# Mutating a nanobody against a CBM6 domain-containing protein

The target is a CBM6 domain-containing protein from Streptomyces.

Target sequence: MLERGLAGADFDEQSGVAIVDRTKTAGDAVAPAHGGTAELVHRFCDFGAGVREVTARVAGEGTVELSLDGGPVLATLTLDTPTDGPYAYTDLTAGLVADGVHDVRLRLRGPLRLAHVGFSG

Starting nanobody, numbered sequentially along the chain: QVQLVESGGGLVQAGGSLRLSCAASGSISSFFELGWYRQAPGKQRELVAVIFGGVNPYYADSVEGRSTISSDNAKNTVYLQLSSLKPEDTAVYYCNAEVPDDTNPGYAVDYWGQGTQVTVSS

Predicted starting complex, target first:
């Protein structure tokens, strides 16, 4: 079970992202680098006996897609109305059924900042 | 390395207007964030206006409706037009950019200008 979730900047692999300020006073987030999509991989995420929901803390506008182990997209989180500021984070929630150990792949699109991804059952 | 140079500050009477400029030494089209913060004596630095994600301007409540942020990518310059100025707008205004770090791929780095003083007399 992932007790604290996944901090956006604690990835094992990335393509097309940059580690950016979460806010000007504290923390890190990730954003797609100029011109496109970005991918993050968090390896060896243990969902234990299971989770049923994923929550992404994001600011800006865009999408976060989640897949496991190179498989199909299992959850899509869309922020289609820009938040009120680059540091005005909101939580997006989608269903996700998973148990055991997986590599989590996140694909980011649009001008968004991803601070954290949490899971609950 | 990116340098940010502010200009356009000065002394103005309440109700007046100023246009602040910030010239960047690099291509601002690649920046994650570009905008303006201010700091009055004895206070914390606060956001004034910013263009984030290359798309949307954001304004702090204290200047919303009386300010406009804009950019000129060809000149690598961001502007802040302030109107209906009040004595509480008196502060040093700093340009800030969050920029891809050429020396640490996958990281962004903040740059701050030297600041330009804005003083609004009553």
């Amino acid at each position: 079970m992932l007790e604290r979730g996944l901090a956006g900047a604690d990835f094992d692999e990335q393509s097309g992202v940059a580690i950016v300020d979460r806010t000007k006073t504290a923390g890190d987030a990730v954003a797609p680098a100029h011109g496109g999509t970005a991918e993050l991989v968090h390896r060896f995420c243990d969902f234990g006996a299971g989770v049923r929901e994923v929550t992404a803390r994001v600011a800006g506008e865009g999408t976060v897609e989640l897949s496991l182990d190179g498989g199909p997209v299992l959850a899509t989180l869309t922020l289609d109305t820009p938040t009120d500021g680059p540091y005005a984070y909101t939580d997006l929630t989608a269903g996700l059924v998973a148990d055991g150990v997986h590599d989590v792949r996140l694909r980011l699109r649009g001008p968004l900042r991803l601070a954290h991804v949490g899971f609950s059952g | 390395q990116v340098q940010l140079v502010e200009s356009g500050g000065g002394l103005v009477q309440a109700g007046g207007s100023l246009r602040l400029s910030c010239a960047a030494s690099g291509s601002i089209s690649s920046f994650f964030e570009l905008g303006w913060y201010r700091q009055a004596p004895g206070k914390q630095r606060e956001l004034v206006a910013v263009i984030f994600g290359g798309v949307n301007p954001y304004y702090a409540d204290s200047v919303e409706g009386r300010s406009t942020i804009s950019s000129d990518n060809a000149k690598n310059t961001v502007y802040l037009q302030l109107s209906s100025l009040k004595p509480e707008d008196t502060a040093v205004y700093y340009c800030n950019a969050e920029v891809p770090d050429d020396t640490n791929p996958g990281y962004a780095v903040d740059y701050w200008g030297q600041g330009t003083q804005v003083t609004v007399s009553s």

All structures and effects on binding described here are computed predictions, not measurements.

## Phe52 to Glu

Mutating Phe52 to Glu in the nanobody's CDR2 makes the modelled interface deteriorate sharply from the reference, the best design so far and initially the starting sequence. The phenylalanine lies against target loop residues Gly60, Gly85 and Pro86, whereas the mutant has no reliably predicted binding mode. This uncharged patch probably cannot compensate a carboxylate for the water it loses.

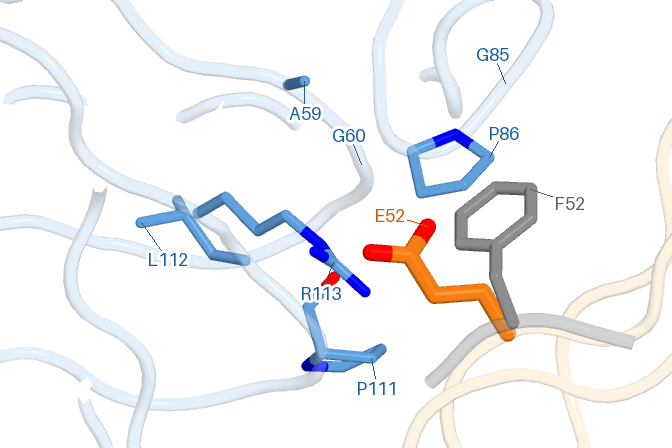
Phe52 to Glu near target Gly60, Gly85 and Pro86, with the old side chain gray, the new one orange and target residues blue. Throughout, dashed lines are the polar contacts of just the one model drawn; the description keeps to bonds found in a majority of the models.

## Val55 to Ile

Changing Val55 to Ile, also in CDR2, leaves the modelled interface essentially unchanged. Neither side chain keeps a consistent contact with the target, so the extra carbon apparently has nothing to grip. Valine stays.

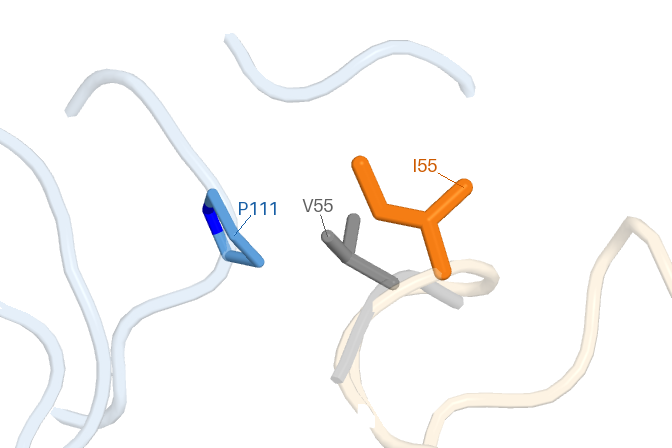
Val55 to Ile, with target Pro111.

## Gly106 to His

With Gly106 to His in CDR3, the modelled interface holds about level. The backbone hydrogen bond to target strand residue Ile19 persists, and the histidine adds side-chain contact there. Elsewhere, nanobody Phe32 trades target Ala31 for His34, while nanobody Glu98 leaves Val20 and forms a salt bridge with Lys24. Gains and losses may cancel, and the reference keeps glycine.

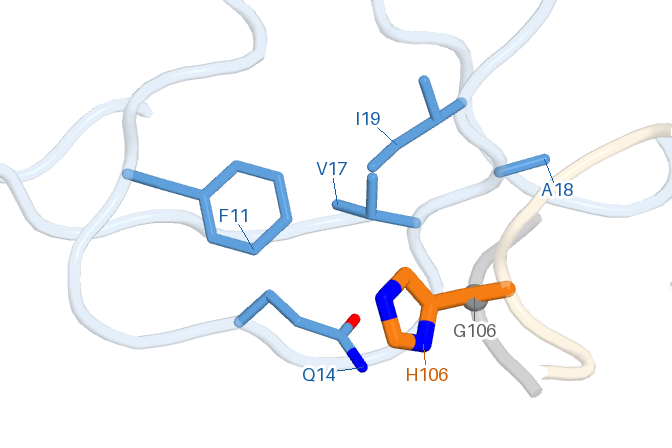
Gly106 to His, with target Val17, Ala18 and Ile19.

## Ala108 to Lys

The modelled interface deteriorates greatly on mutating Ala108 to Lys. This CDR3 alanine makes a backbone hydrogen bond with target Ile19 and rests against Val20. The lysine design cannot be placed with confidence, plausibly because a long, charged side chain disrupts such a close approach to the strand.

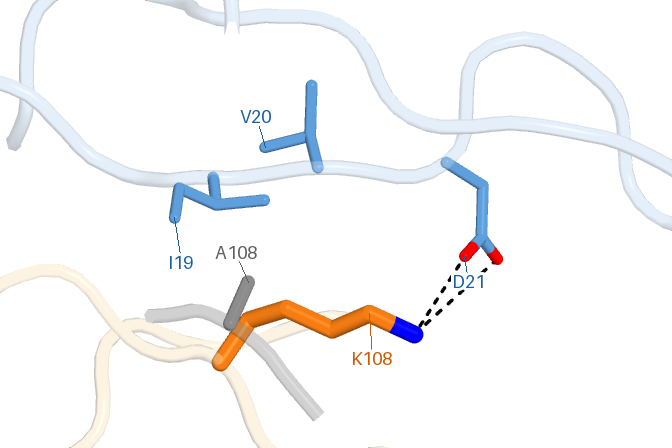
Ala108 to Lys, with target Ile19, Val20 and Asp21.

## Phe32 to Tyr

Phe32 to Tyr, in CDR1, causes the modelled interface to deteriorate. The phenylalanine sits on a nonpolar patch formed by target Ala18, Val20, Ala31 and Ala33. With tyrosine the docking is uncertain, which suggests that the added hydroxyl lacks either room or a hydrogen-bonding partner.

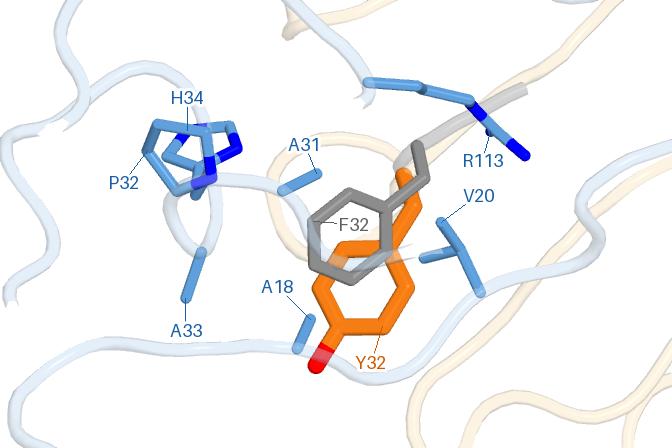
Phe32 to Tyr, with target Ala18, Val20, Ala31 and Ala33.

## Phe32 to Trp

Under Phe32 to Trp, the modelled interface deteriorates severely. No dependable arrangement replaces the phenylalanine's fit against the target's alanines and Val20. Tryptophan is also aromatic and largely nonpolar, so its size or shape is the likely obstacle.

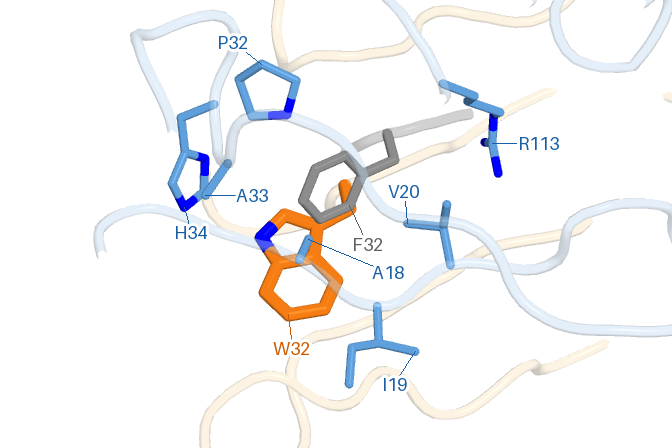
Phe32 to Trp, with target Ala18, Val20 and Ala33.

## Ala108 to Phe

Mutating Ala108 to Phe brings a large deterioration in the modelled interface. The alanine's contacts with target Ile19 and Val20 give way to an ill-defined complex. Since both lysine and uncharged phenylalanine fare badly, bulk seems the common problem. The starting sequence remains the reference.

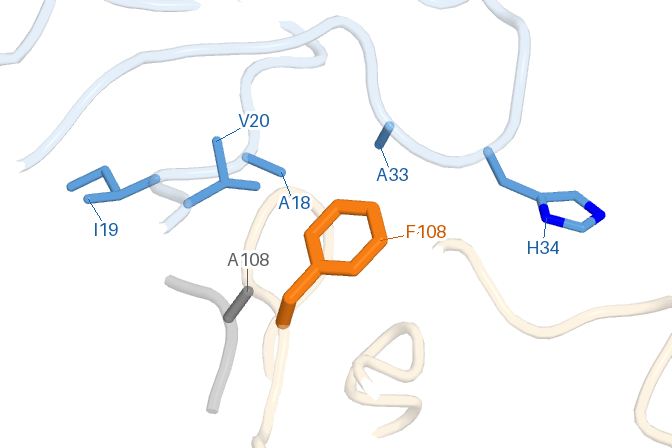
Ala108 to Phe, with target Ala18, Ile19 and Val20.

## Gly106 to Pro

Gly106 to Pro improves the modelled interface, and this design becomes the reference. The backbone hydrogen bond to target Ile19 survives, which is possible because proline can still accept one through its carbonyl, and the ring now nestles against that isoleucine. Histidine also touched Ile19 without a net gain, so proline's advantage may lie in stiffening CDR3 in a suitable shape.

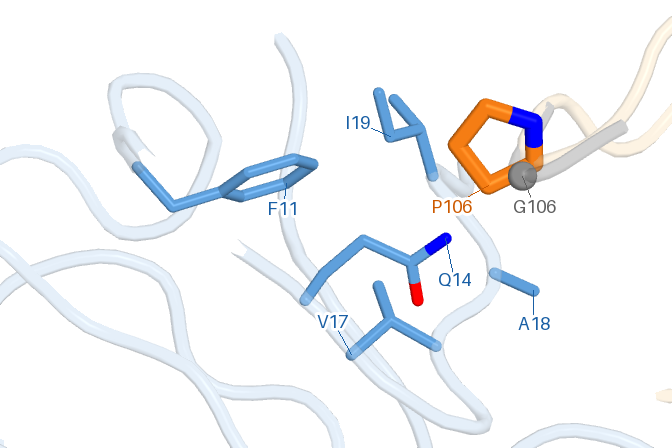
Gly106 to Pro, with target Val17, Ala18 and Ile19.

## Phe52 to Asn

After Phe52 to Asn, the modelled interface is about as good as the reference. Asparagine retains contact with target Pro86 but loses Gly60 and Gly85, and the contacts do not explain why this costs so little. Tolerance of a neutral amide does fit the idea that glutamate's charge was its liability. Phenylalanine stays.

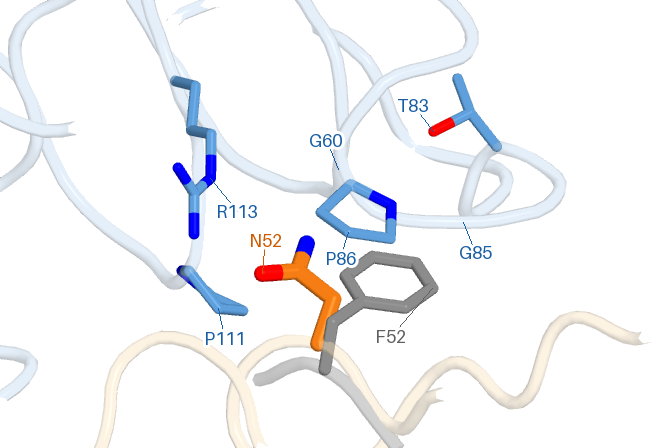
Phe52 to Asn, with target Gly60, Gly85 and Pro86.

## Pro106 to Ala

The modelled interface deteriorates when the mutation is Pro106 to Ala. Alanine preserves the backbone hydrogen bond to target Ile19 but loses the side-chain contact. Nanobody Glu33 also stops resting against target Tyr87 and gains a salt bridge to Arg113, while nanobody Phe32 and Phe52 reach His34 and Pro111, respectively. These additions evidently do not make up for the losses, which may include proline's rigidity.

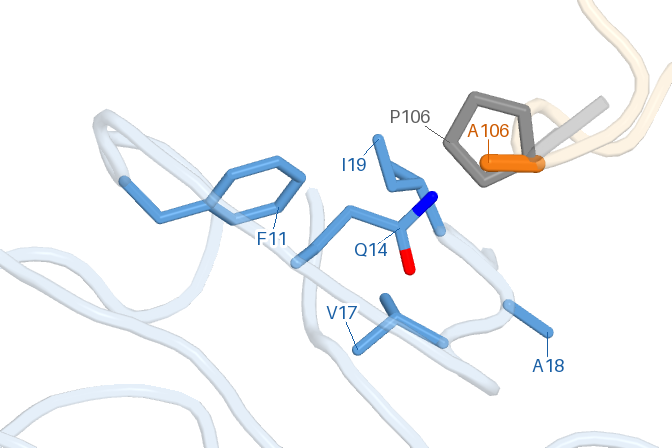
Pro106 to Ala, with target Val17, Ala18 and Ile19.

## Pro106 to Phe

With Pro106 to Phe, the modelled interface deteriorates markedly. Proline's hydrogen bond and close fit with target Ile19 are replaced by an unsettled prediction. Greater nonpolar area is therefore not enough here. Histidine was accommodated earlier, so the trouble may be phenylalanine's somewhat larger, wholly nonpolar ring, though no contacts are available to confirm this.

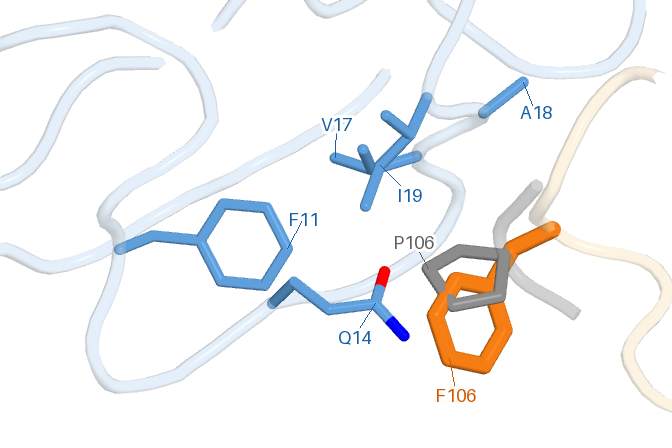
Pro106 to Phe, with target Phe11, Val17 and Ile19.

## Tyr107 to Pro

Tyr107 to Pro makes the modelled interface deteriorate steeply. The tyrosine leans on target Ile19, between the CDR3 residues that hydrogen-bond to its backbone, and the mutant finds no convincing position on the target. A second consecutive proline may distort this segment, but that effect cannot be separated from loss of the aromatic ring. The reference still carries only Pro106 as a change.

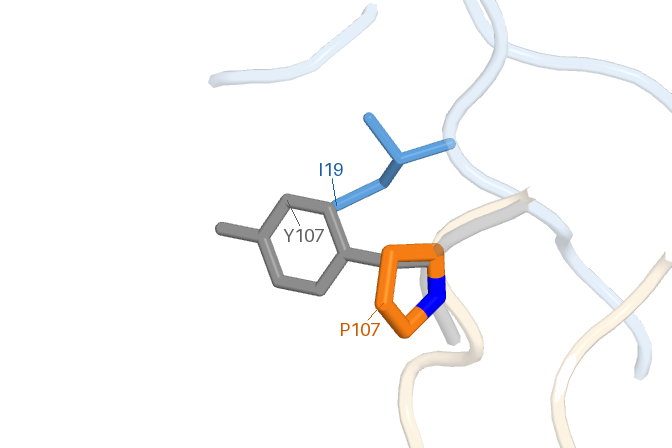
Tyr107 to Pro, with target Ile19.

## Ser30 to Asn

Mutating Ser30 to Asn in CDR1 improves the modelled interface. Serine only grazes His34 in a target loop, whereas asparagine lies against it and forms a hydrogen bond. The longer polar side chain appears to bridge a gap that serine leaves open. Asn30 joins Pro106 in the reference.

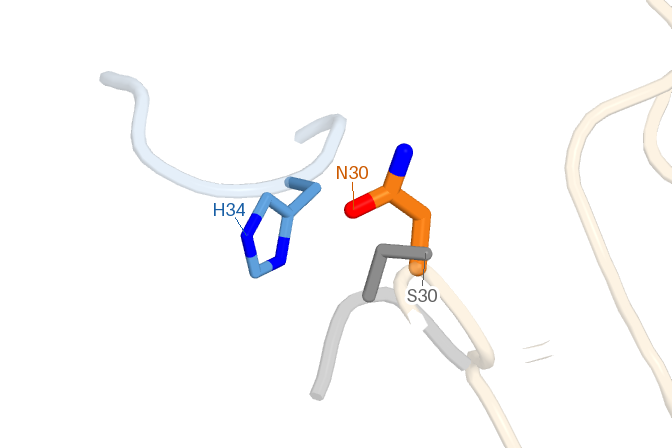
Ser30 to Asn, with target His34.

## Phe52 to Trp

The modelled interface improves with Phe52 to Trp, which is carried forward. In the current reference, phenylalanine touches target Gly85 and Pro86. Tryptophan keeps both and extends to Gly60, Pro82 and Pro111. Glycines leave the backbone exposed and prolines offer nonpolar rings, so this surface probably rewards a broad, flat side chain.

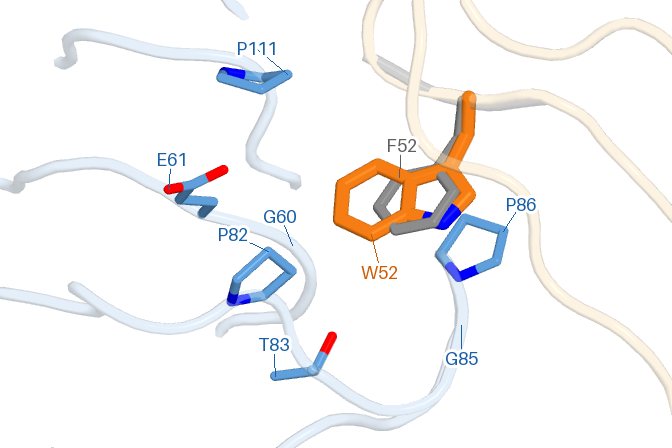
Phe52 to Trp, with target Gly60, Pro82, Gly85, Pro86 and Pro111.

## Phe32 to Tyr with Asn30, Trp52 and Pro106

In this background, Phe32 to Tyr makes the modelled interface deteriorate drastically. Tyrosine keeps target Val20 but loses Ala18, Ala31 and Ala33. Also lost are the hydrogen bond from nanobody Asn30 to target His34, the contact of Trp52 with target Pro82, and the salt bridge from Glu98 to target Lys24, although nanobody Glu33 gains one with Arg113. A poor fit of the hydroxyl seems to shift all three CDRs, and phenylalanine is retained.

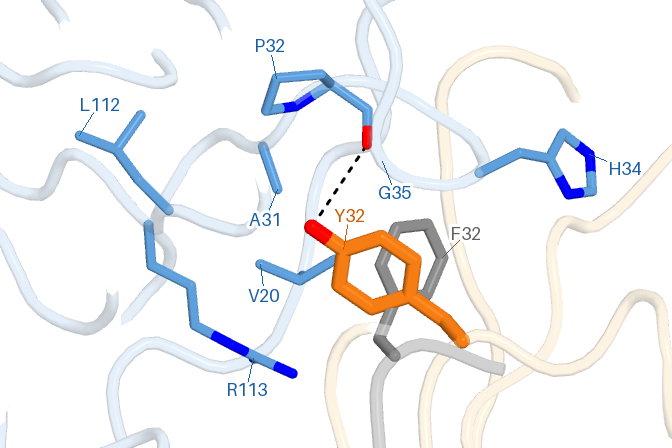
Phe32 to Tyr, with target Val20, Ala31 and His34.

## The resulting nanobody

The best design combines Ser30 to Asn, Phe52 to Trp and Gly106 to Pro. Its modelled interface is confidently predicted and greatly improved over the start.

Final sequence: QVQLVESGGGLVQAGGSLRLSCAASGSISNFFELGWYRQAPGKQRELVAVIWGGVNPYYADSVEGRSTISSDNAKNTVYLQLSSLKPEDTAVYYCNAEVPDDTNPPYAVDYWGQGTQVTVSS

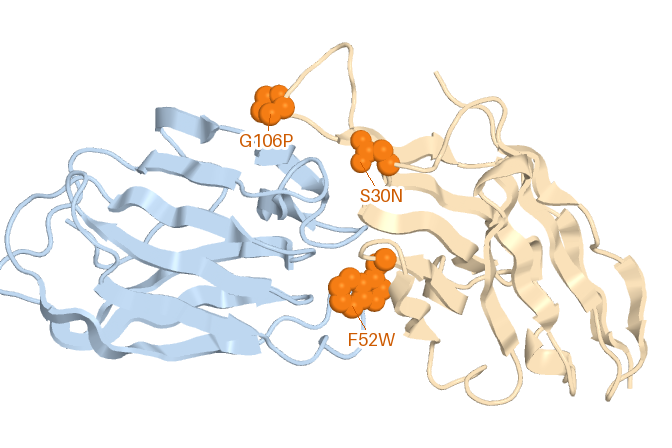
The final complex, with the target pale blue, the nanobody pale orange and the mutated side chains as orange spheres.

## What the target wants from a binder

The predictions favor a CDR3 that hydrogen-bonds to the backbone of target Ile19, with rigid proline at nanobody position 106, tyrosine at 107 and small alanine at 108. They also favor phenylalanine at 32 on the target's alanine and valine patch, asparagine at 30 to reach His34, and tryptophan at 52 across the glycine- and proline-rich loops.

Other contacts support the model but were not tested by mutation. Nanobody Glu33 hydrogen-bonds to target Tyr87, while Val50 and Tyr58 cover the loop from Asp84 to Pro86. Target Lys24 meets nanobody Tyr37, Asn96, Glu98, Asp110 and Trp112, and Glu98 also pairs with target Arg113.

The predictions argue against enlarging nanobody residues 32 or 108, and against glutamate at 52, phenylalanine at 106 or proline at 107. Added bulk is favored only where the target appears to offer both space and a complementary surface.